# Reading a minibinder interface on ThiS, substitution by substitution

The surface this binder covers is a patch of β-strands and adjoining loops on the bacterial sulfur carrier protein ThiS, running out toward its C-terminal tail. It mixes acidic, neutral polar and hydrophobic side chains. The binder is a helical miniprotein of 91 residues.

Target sequence: MTSLLDINVNGEKRSVASSVTILHLITAAGLNPESTAVQRNEEIVPRSAYAETILQEGDVIELVRFVGGG

Starting binder sequence: SFENLSPEEKEEVRRLKGEIEELIDEAAEIIKEIGELLGEEAYEKLIEFLRSFAEKLYEMLENPARARRALKLMEYVKEQLQKKLEEVKAQ

Predicted complex (target, then binder):
């Protein structure tokens, strides 16, 4: 049985599974990881860390489309 | 702006909005420099990105905590644009 975490994404509360990563969150939001800026708890998450960064209870996440071009 | 914020919170949001707008202006100048080096298509893509990004940041001005997060995001975008400019100059 998967426990749920309460987090804040783009100003709104969401419940997610305890093993969800930043990469899962980006994909679930319909965003492209290569063109997204992620701020977690007021710190930028580098793209290389998306798959390894597991969400924690109370995390405050801002996801914003960041088109850097090719 | 939020009428339900305290006077102190409204003042803080207004100050943060001003800081964000200053960074947007600085980012626009960096984009102009990139466009001078790479051409009009690059300029148009980056300025449209900046406009769209700024619209998202304005949505974050609902309270001081979210506005502070917006400021840090705009700082990050400006840093990335500055790095891109330096990369283009090094070519």

In the starting model, binder helix 2 lies along target Glu62, Val64, Phe66 and Val67. Helix 3 reaches from target Asn10 and Gly11, past Gln39, Glu42 and Ile44, to Phe66. All structures and outcomes here come from computation, not from experiment. Each variant makes one substitution in the incumbent, meaning the best binder design so far.

## 1. p.Glu19Arg

Calculations indicate that p.Glu19Arg is roughly neutral toward complex formation. The position is on helix 1, and neither side chain keeps steady contact with ThiS. Elsewhere, binder Phe53 picks up target Phe66 while binder Val77 and Gln80 lose it, and binder Phe49 leaves target Val67. The reshuffle brings no net advantage, so the starting design stays.

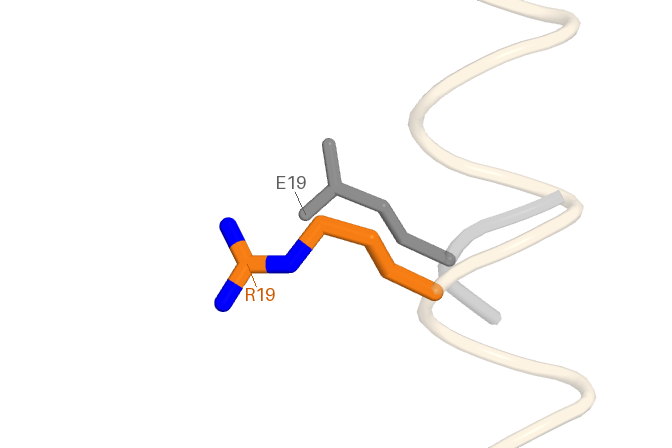
The p.Glu19Arg site, with the old side chain gray and the new one orange; target residues, blue in these close-ups, are too distant to appear here. Here and below, any dashes link polar atoms that lie close in one sampled model; only those that persist from model to model count as bonds in the text.

## 2. p.Leu73Gln

With p.Leu73Gln, binding is expected to fall sharply relative to the incumbent. Binder Leu73, on helix 3, rests against target Gln39, whereas the glutamine variant cannot be placed reliably on ThiS. A plausible reading is that this spot needs nonpolar packing, and that an amide pays for shedding water without finding good hydrogen bonds.

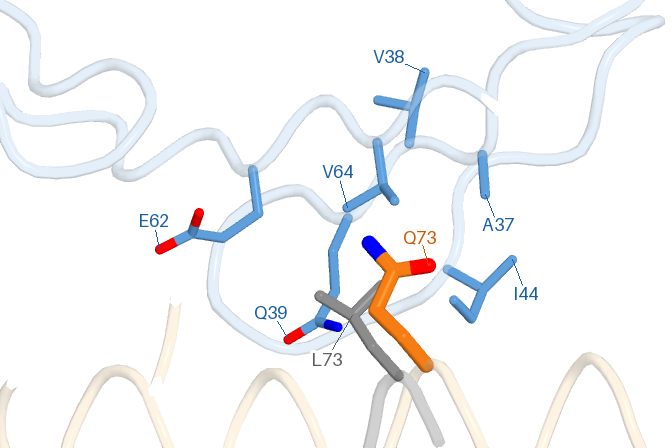
Substitution p.Leu73Gln among target Ala37, Val38, Gln39, Ile44, Glu62 and Val64.

## 3. p.Arg69Ile

For p.Arg69Ile, predicted binding deteriorates greatly. Binder Arg69, on helix 3, forms a salt bridge with target Glu62, makes a backbone-mediated hydrogen bond with target Gln39, and lies against both as well as target Glu42 and Val60. The variant has no dependable bound model. Isoleucine is short and uncharged, so it probably cannot serve this acidic patch.

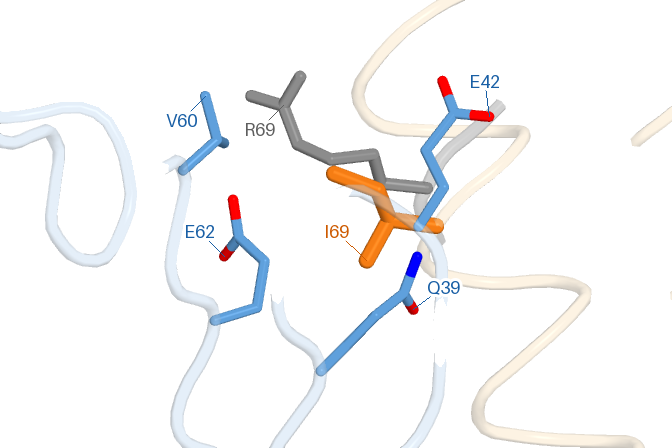
Substitution p.Arg69Ile beside target Gln39, Glu42, Val60 and Glu62.

## 4. p.Arg69Tyr

Modelling p.Arg69Tyr suggests much poorer binding, and no convincing complex emerges. Tyrosine has more reach than isoleucine and can donate a hydrogen bond, but it cannot replace the salt bridge to target Glu62. Together, the two variants imply that bulk is no substitute for arginine's flexible, positively charged side chain.

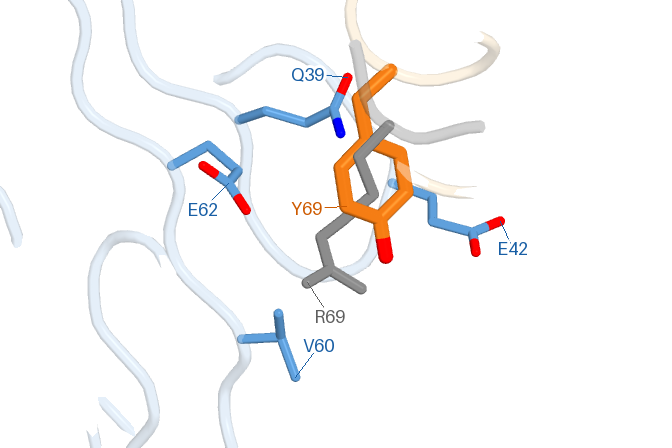
Substitution p.Arg69Tyr beside target Gln39, Glu42, Val60 and Glu62.

## 5. p.Tyr76Leu

Once p.Tyr76Leu is introduced, the design is predicted to be a weaker binder. Binder Tyr76, on helix 3, covers target Ile44; with leucine, the binding arrangement becomes uncertain. Leucine is hydrophobic too, so the missing ingredient may be the reach and broad face of the ring.

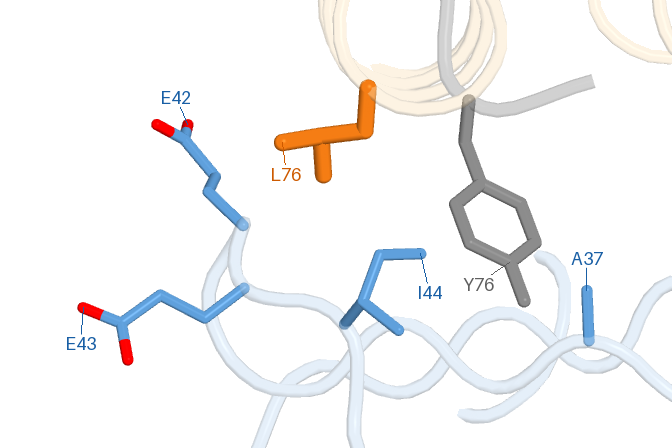
Substitution p.Tyr76Leu with target Ala37, Glu42, Glu43 and Ile44.

## 6. p.Arg66Lys

Calculations indicate that p.Arg66Lys strongly disfavors complex formation. Binder Arg66, on helix 3, sits against target Asn10 and Gly11, hydrogen-bonds to the Asn10 backbone and forms a salt bridge with target Glu62. Lysine keeps the charge, yet yields no trustworthy placement. Arginine's flat guanidinium group probably spans loop and strand in a way that a single amino group cannot.

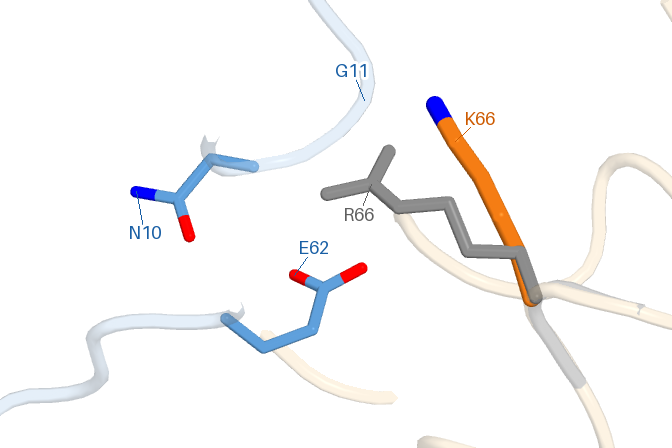
Variant p.Arg66Lys laid onto the incumbent's pose, with target Asn10, Gly11 and Glu62.

## 7. p.Arg66Met

With p.Arg66Met, binding is expected to drop far below the incumbent's. Methionine is long and flexible, but it can neither pair with target Glu62 nor donate a hydrogen bond to target Asn10. The complex is too uncertain to read new contacts from, so this explanation rests on chemistry.

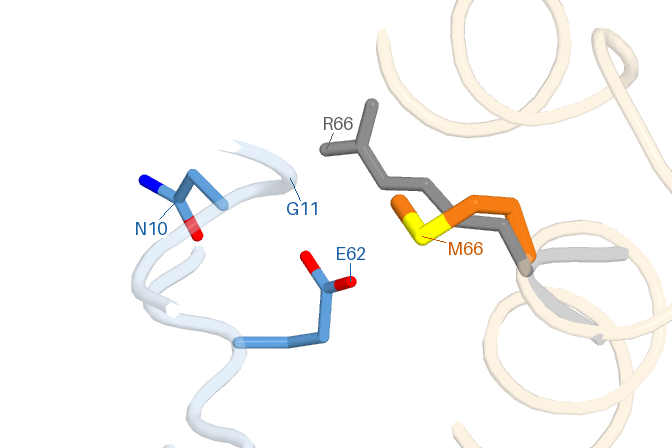
Variant p.Arg66Met superposed on the incumbent's pose, with target Asn10, Gly11 and Glu62.

## 8. p.Ala28Lys

For p.Ala28Lys, predicted binding improves greatly, and this variant becomes the incumbent. Neither alanine nor lysine at this helix 1 position touches ThiS consistently. The new contacts appear on helix 3, where binder Arg66 adds packing against target Glu62 and binder Tyr76 reaches target Phe66.

Lysine might complement the target's acidic character at a distance, or alter how the helices settle together. The contacts alone do not explain so large a gain.

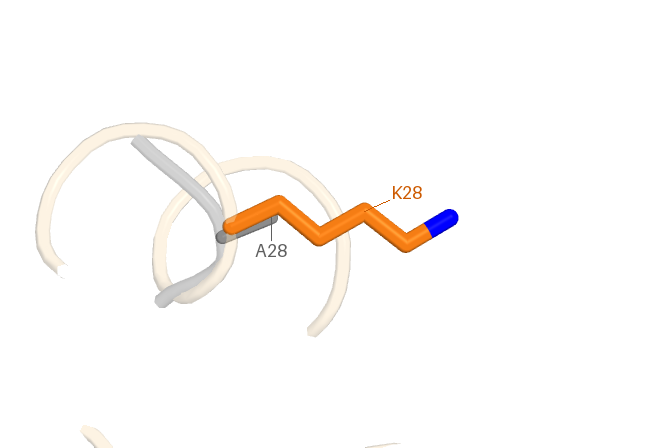
The p.Ala28Lys site, with no target residue near enough to draw.

## 9. p.Lys56Gln

Modelling p.Lys56Gln suggests better binding, and it is carried forward alongside p.Ala28Lys. On helix 2, binder Lys56 contacts only target Val64. Glutamine keeps that contact, extends to target Arg65 and hydrogen-bonds to its backbone, although binder Arg66 gives up its added packing on target Glu62.

A neutral amide is a natural partner for exposed strand backbone. Removing a positive charge near target Arg65 may help as well.

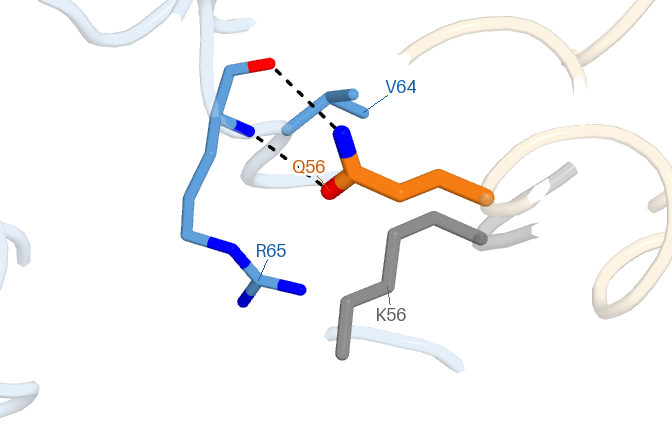
Substitution p.Lys56Gln next to target Val64 and Arg65.

## 10. p.Arg66Glu

Once p.Arg66Glu is introduced, the design is predicted to bind far more weakly. In the incumbent, binder Arg66 still lies against target Asn10 and Gly11 and pairs with target Glu62. The variant finds no reliable docking geometry, plausibly because the salt bridge gives way to repulsion between carboxylates.

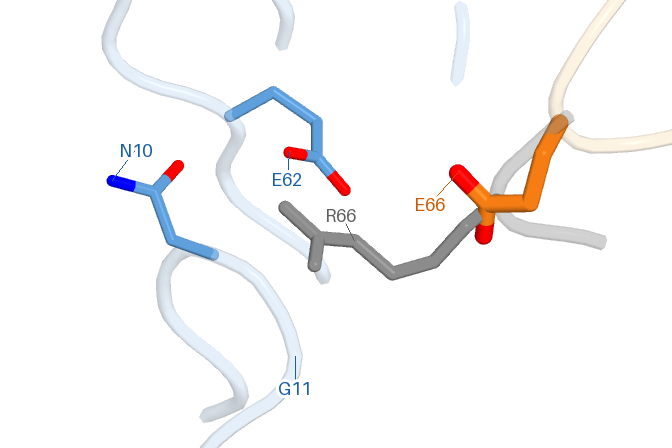
Substitution p.Arg66Glu with target Asn10, Gly11 and Glu62.

## 11. p.Arg66Met

Calculations indicate that p.Arg66Met, now made alongside binder Lys28 and Gln56, strongly disfavors complex formation. As in variant 7, the charge that pairs with target Glu62 is gone and the bound arrangement is unresolved. The gains elsewhere apparently do not make this arginine dispensable.

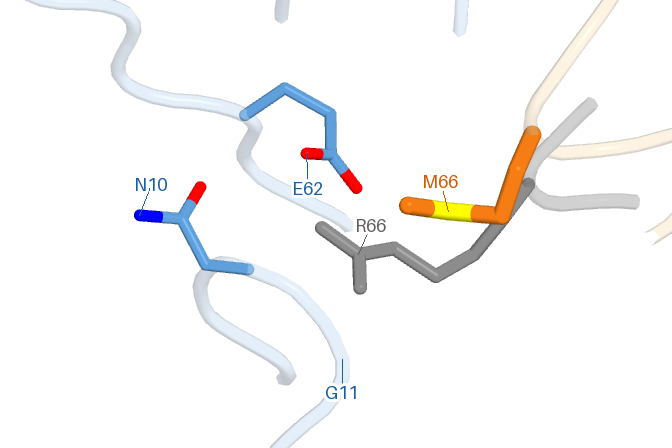
Substitution p.Arg66Met near target Asn10, Gly11 and Glu62.

## 12. p.Leu73Arg

With p.Leu73Arg, binding is expected to decrease steeply. The leucine that meets target Gln39 gives way to a longer, charged residue, and the model cannot settle on a complex. Since glutamine also fares badly, this position probably needs a compact hydrophobic side chain, even with target Glu62 nearby.

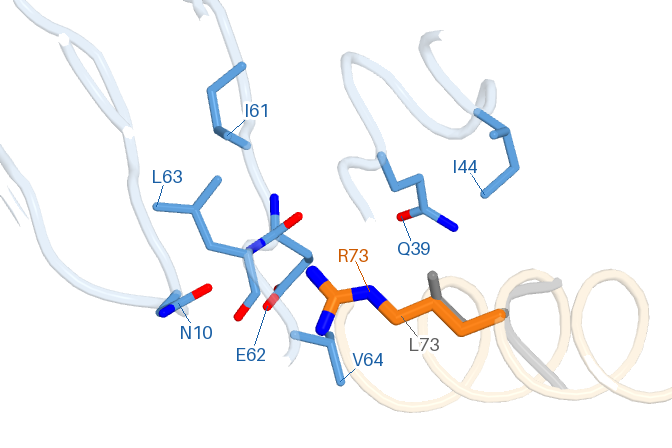
Variant p.Leu73Arg laid onto the incumbent's pose, with target residues including Gln39, Ile44, Glu62 and Val64.

## 13. p.Met60Gln

For p.Met60Gln, predicted binding deteriorates. Binder Met60, on helix 2, presses against target Glu62, whereas glutamine only grazes target Glu62 and Val64. Binder Tyr76 also loses target Phe66. Methionine likely offers better packing against the glutamate's carbon chain: a charged target residue does not require every neighbor to be polar.

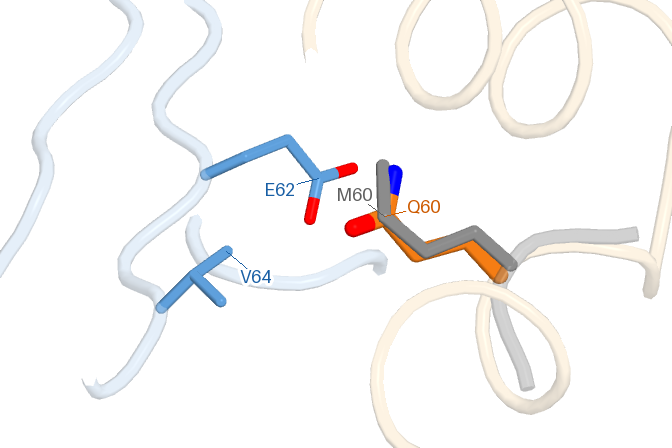
Substitution p.Met60Gln beside target Glu62 and Val64.

## 14. p.Phe49Gln

Modelling p.Phe49Gln suggests essentially unchanged binding, so the incumbent stays. This helix 2 position trades phenylalanine's contact with target Phe66 for glutamine's with target Val67. Binder Tyr76 loses target Phe66 but gains target Ala37, and binder Lys72 loses its packing and salt bridge with target Glu42. Either these changes offset one another or the lost contacts contribute little.

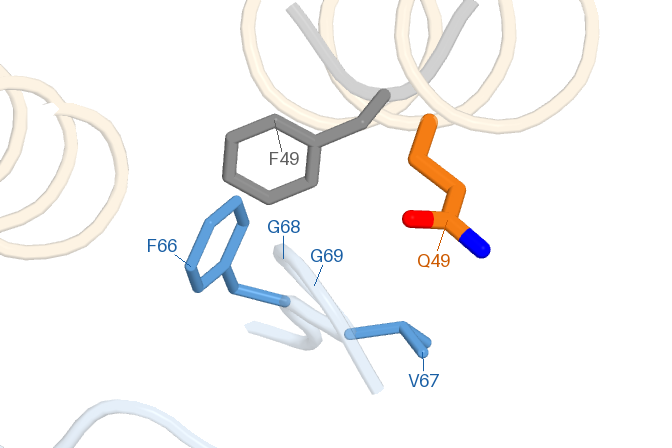
Substitution p.Phe49Gln along target Phe66, Val67, Gly68 and Gly69.

## 15. p.Lys84Glu

Once p.Lys84Glu is introduced, the design is predicted to be neither appreciably tighter nor weaker, and the substitution is not kept. Binder Lys84, on helix 3, touches target Gly70 and hydrogen-bonds to its backbone, while glutamate makes no lasting contact. A glycine-rich terminus is probably mobile, which could make a bond to it worth little.

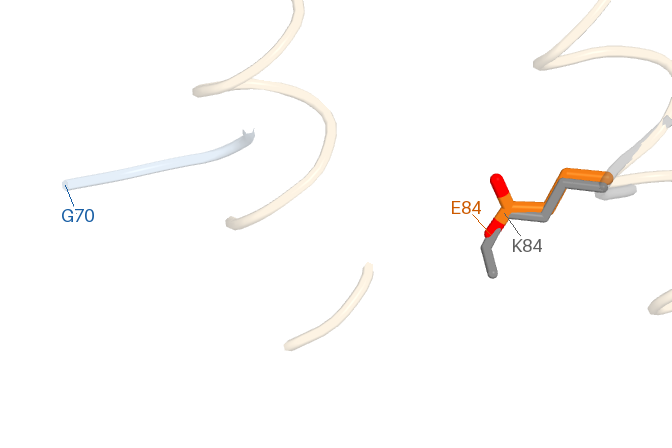
Substitution p.Lys84Glu near target Gly70.

## 16. p.Val77Phe

Calculations indicate that p.Val77Phe favors complex formation, and it joins the incumbent. Both the old and new side chains on helix 3 contact target Phe66. With the partner unchanged, the likely benefit is a better fit, since a phenyl ring offers more surface to an aromatic neighbor than valine does.

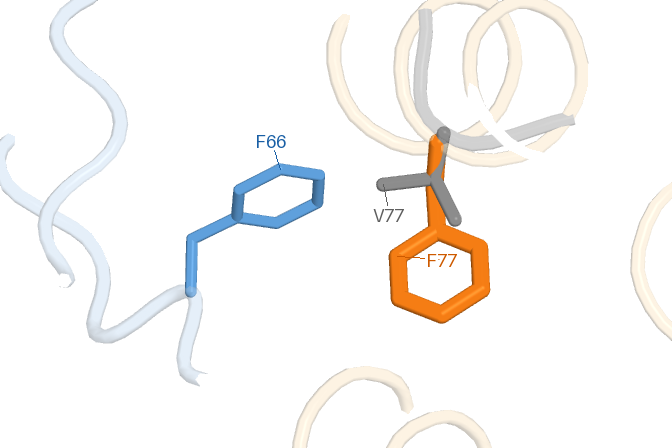
Substitution p.Val77Phe beside target Phe66.

## 17. p.Gln56Lys

With p.Gln56Lys, binding is expected to decrease, so glutamine stays. The restored lysine merely brushes target Val64 and loses both the packing and the backbone hydrogen bond at target Arg65. Binder Phe49 gains contact with target Arg65 and Phe66, and binder Arg66 with target Glu62, but this does not compensate. The reversal supports the reading of variant 9.

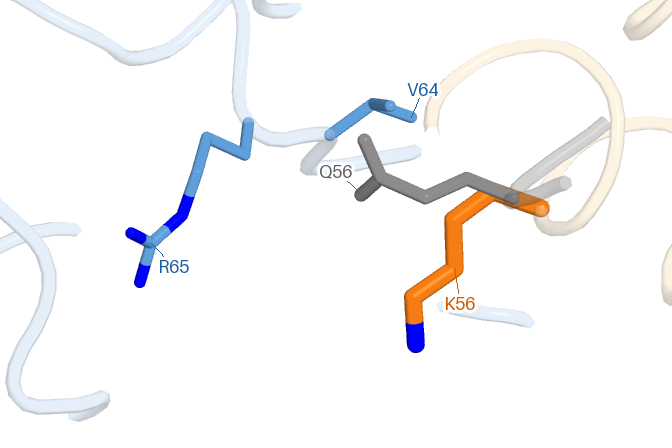
Substitution p.Gln56Lys next to target Val64 and Arg65.

## What ThiS wants from a binder

The best design combines p.Ala28Lys, p.Lys56Gln and p.Val77Phe. Its interface is confidently modelled, and its predicted binding is far better than the starting design's.

Final binder sequence: SFENLSPEEKEEVRRLKGEIEELIDEAKEIIKEIGELLGEEAYEKLIEFLRSFAEQLYEMLENPARARRALKLMEYFKEQLQKKLEEVKAQ

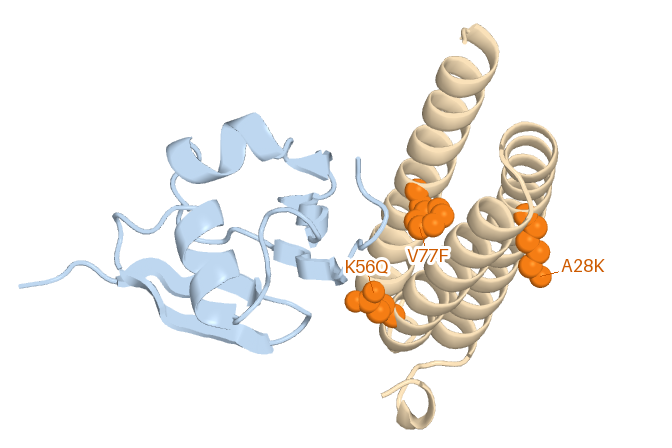
The final complex, with ThiS pale blue, the binder pale orange and the side chains that differ from the start shown as orange spheres.

The predictions favor arginines at binder positions 66 and 69, both paired with target Glu62. Beside them, they favor nonpolar packing from binder Leu73 against target Gln39 and binder Met60 against target Glu62. Aromatic rings are preferred at binder positions 76 and 77, which between them cover target Ile44 and Phe66, and glutamine at binder position 56, where it reaches the backbone of target Arg65. Binder Lys28 is also favored, apparently indirectly.

The changes most strongly disfavored are replacing either arginine, even with lysine at position 66, and putting a polar or charged residue at binder position 73. Leucine at binder position 76, glutamine at 60 and lysine at 56 carry smaller but clear predicted costs. Binder positions 19, 49 and 84 look more forgiving, though each has been examined with only one alternative.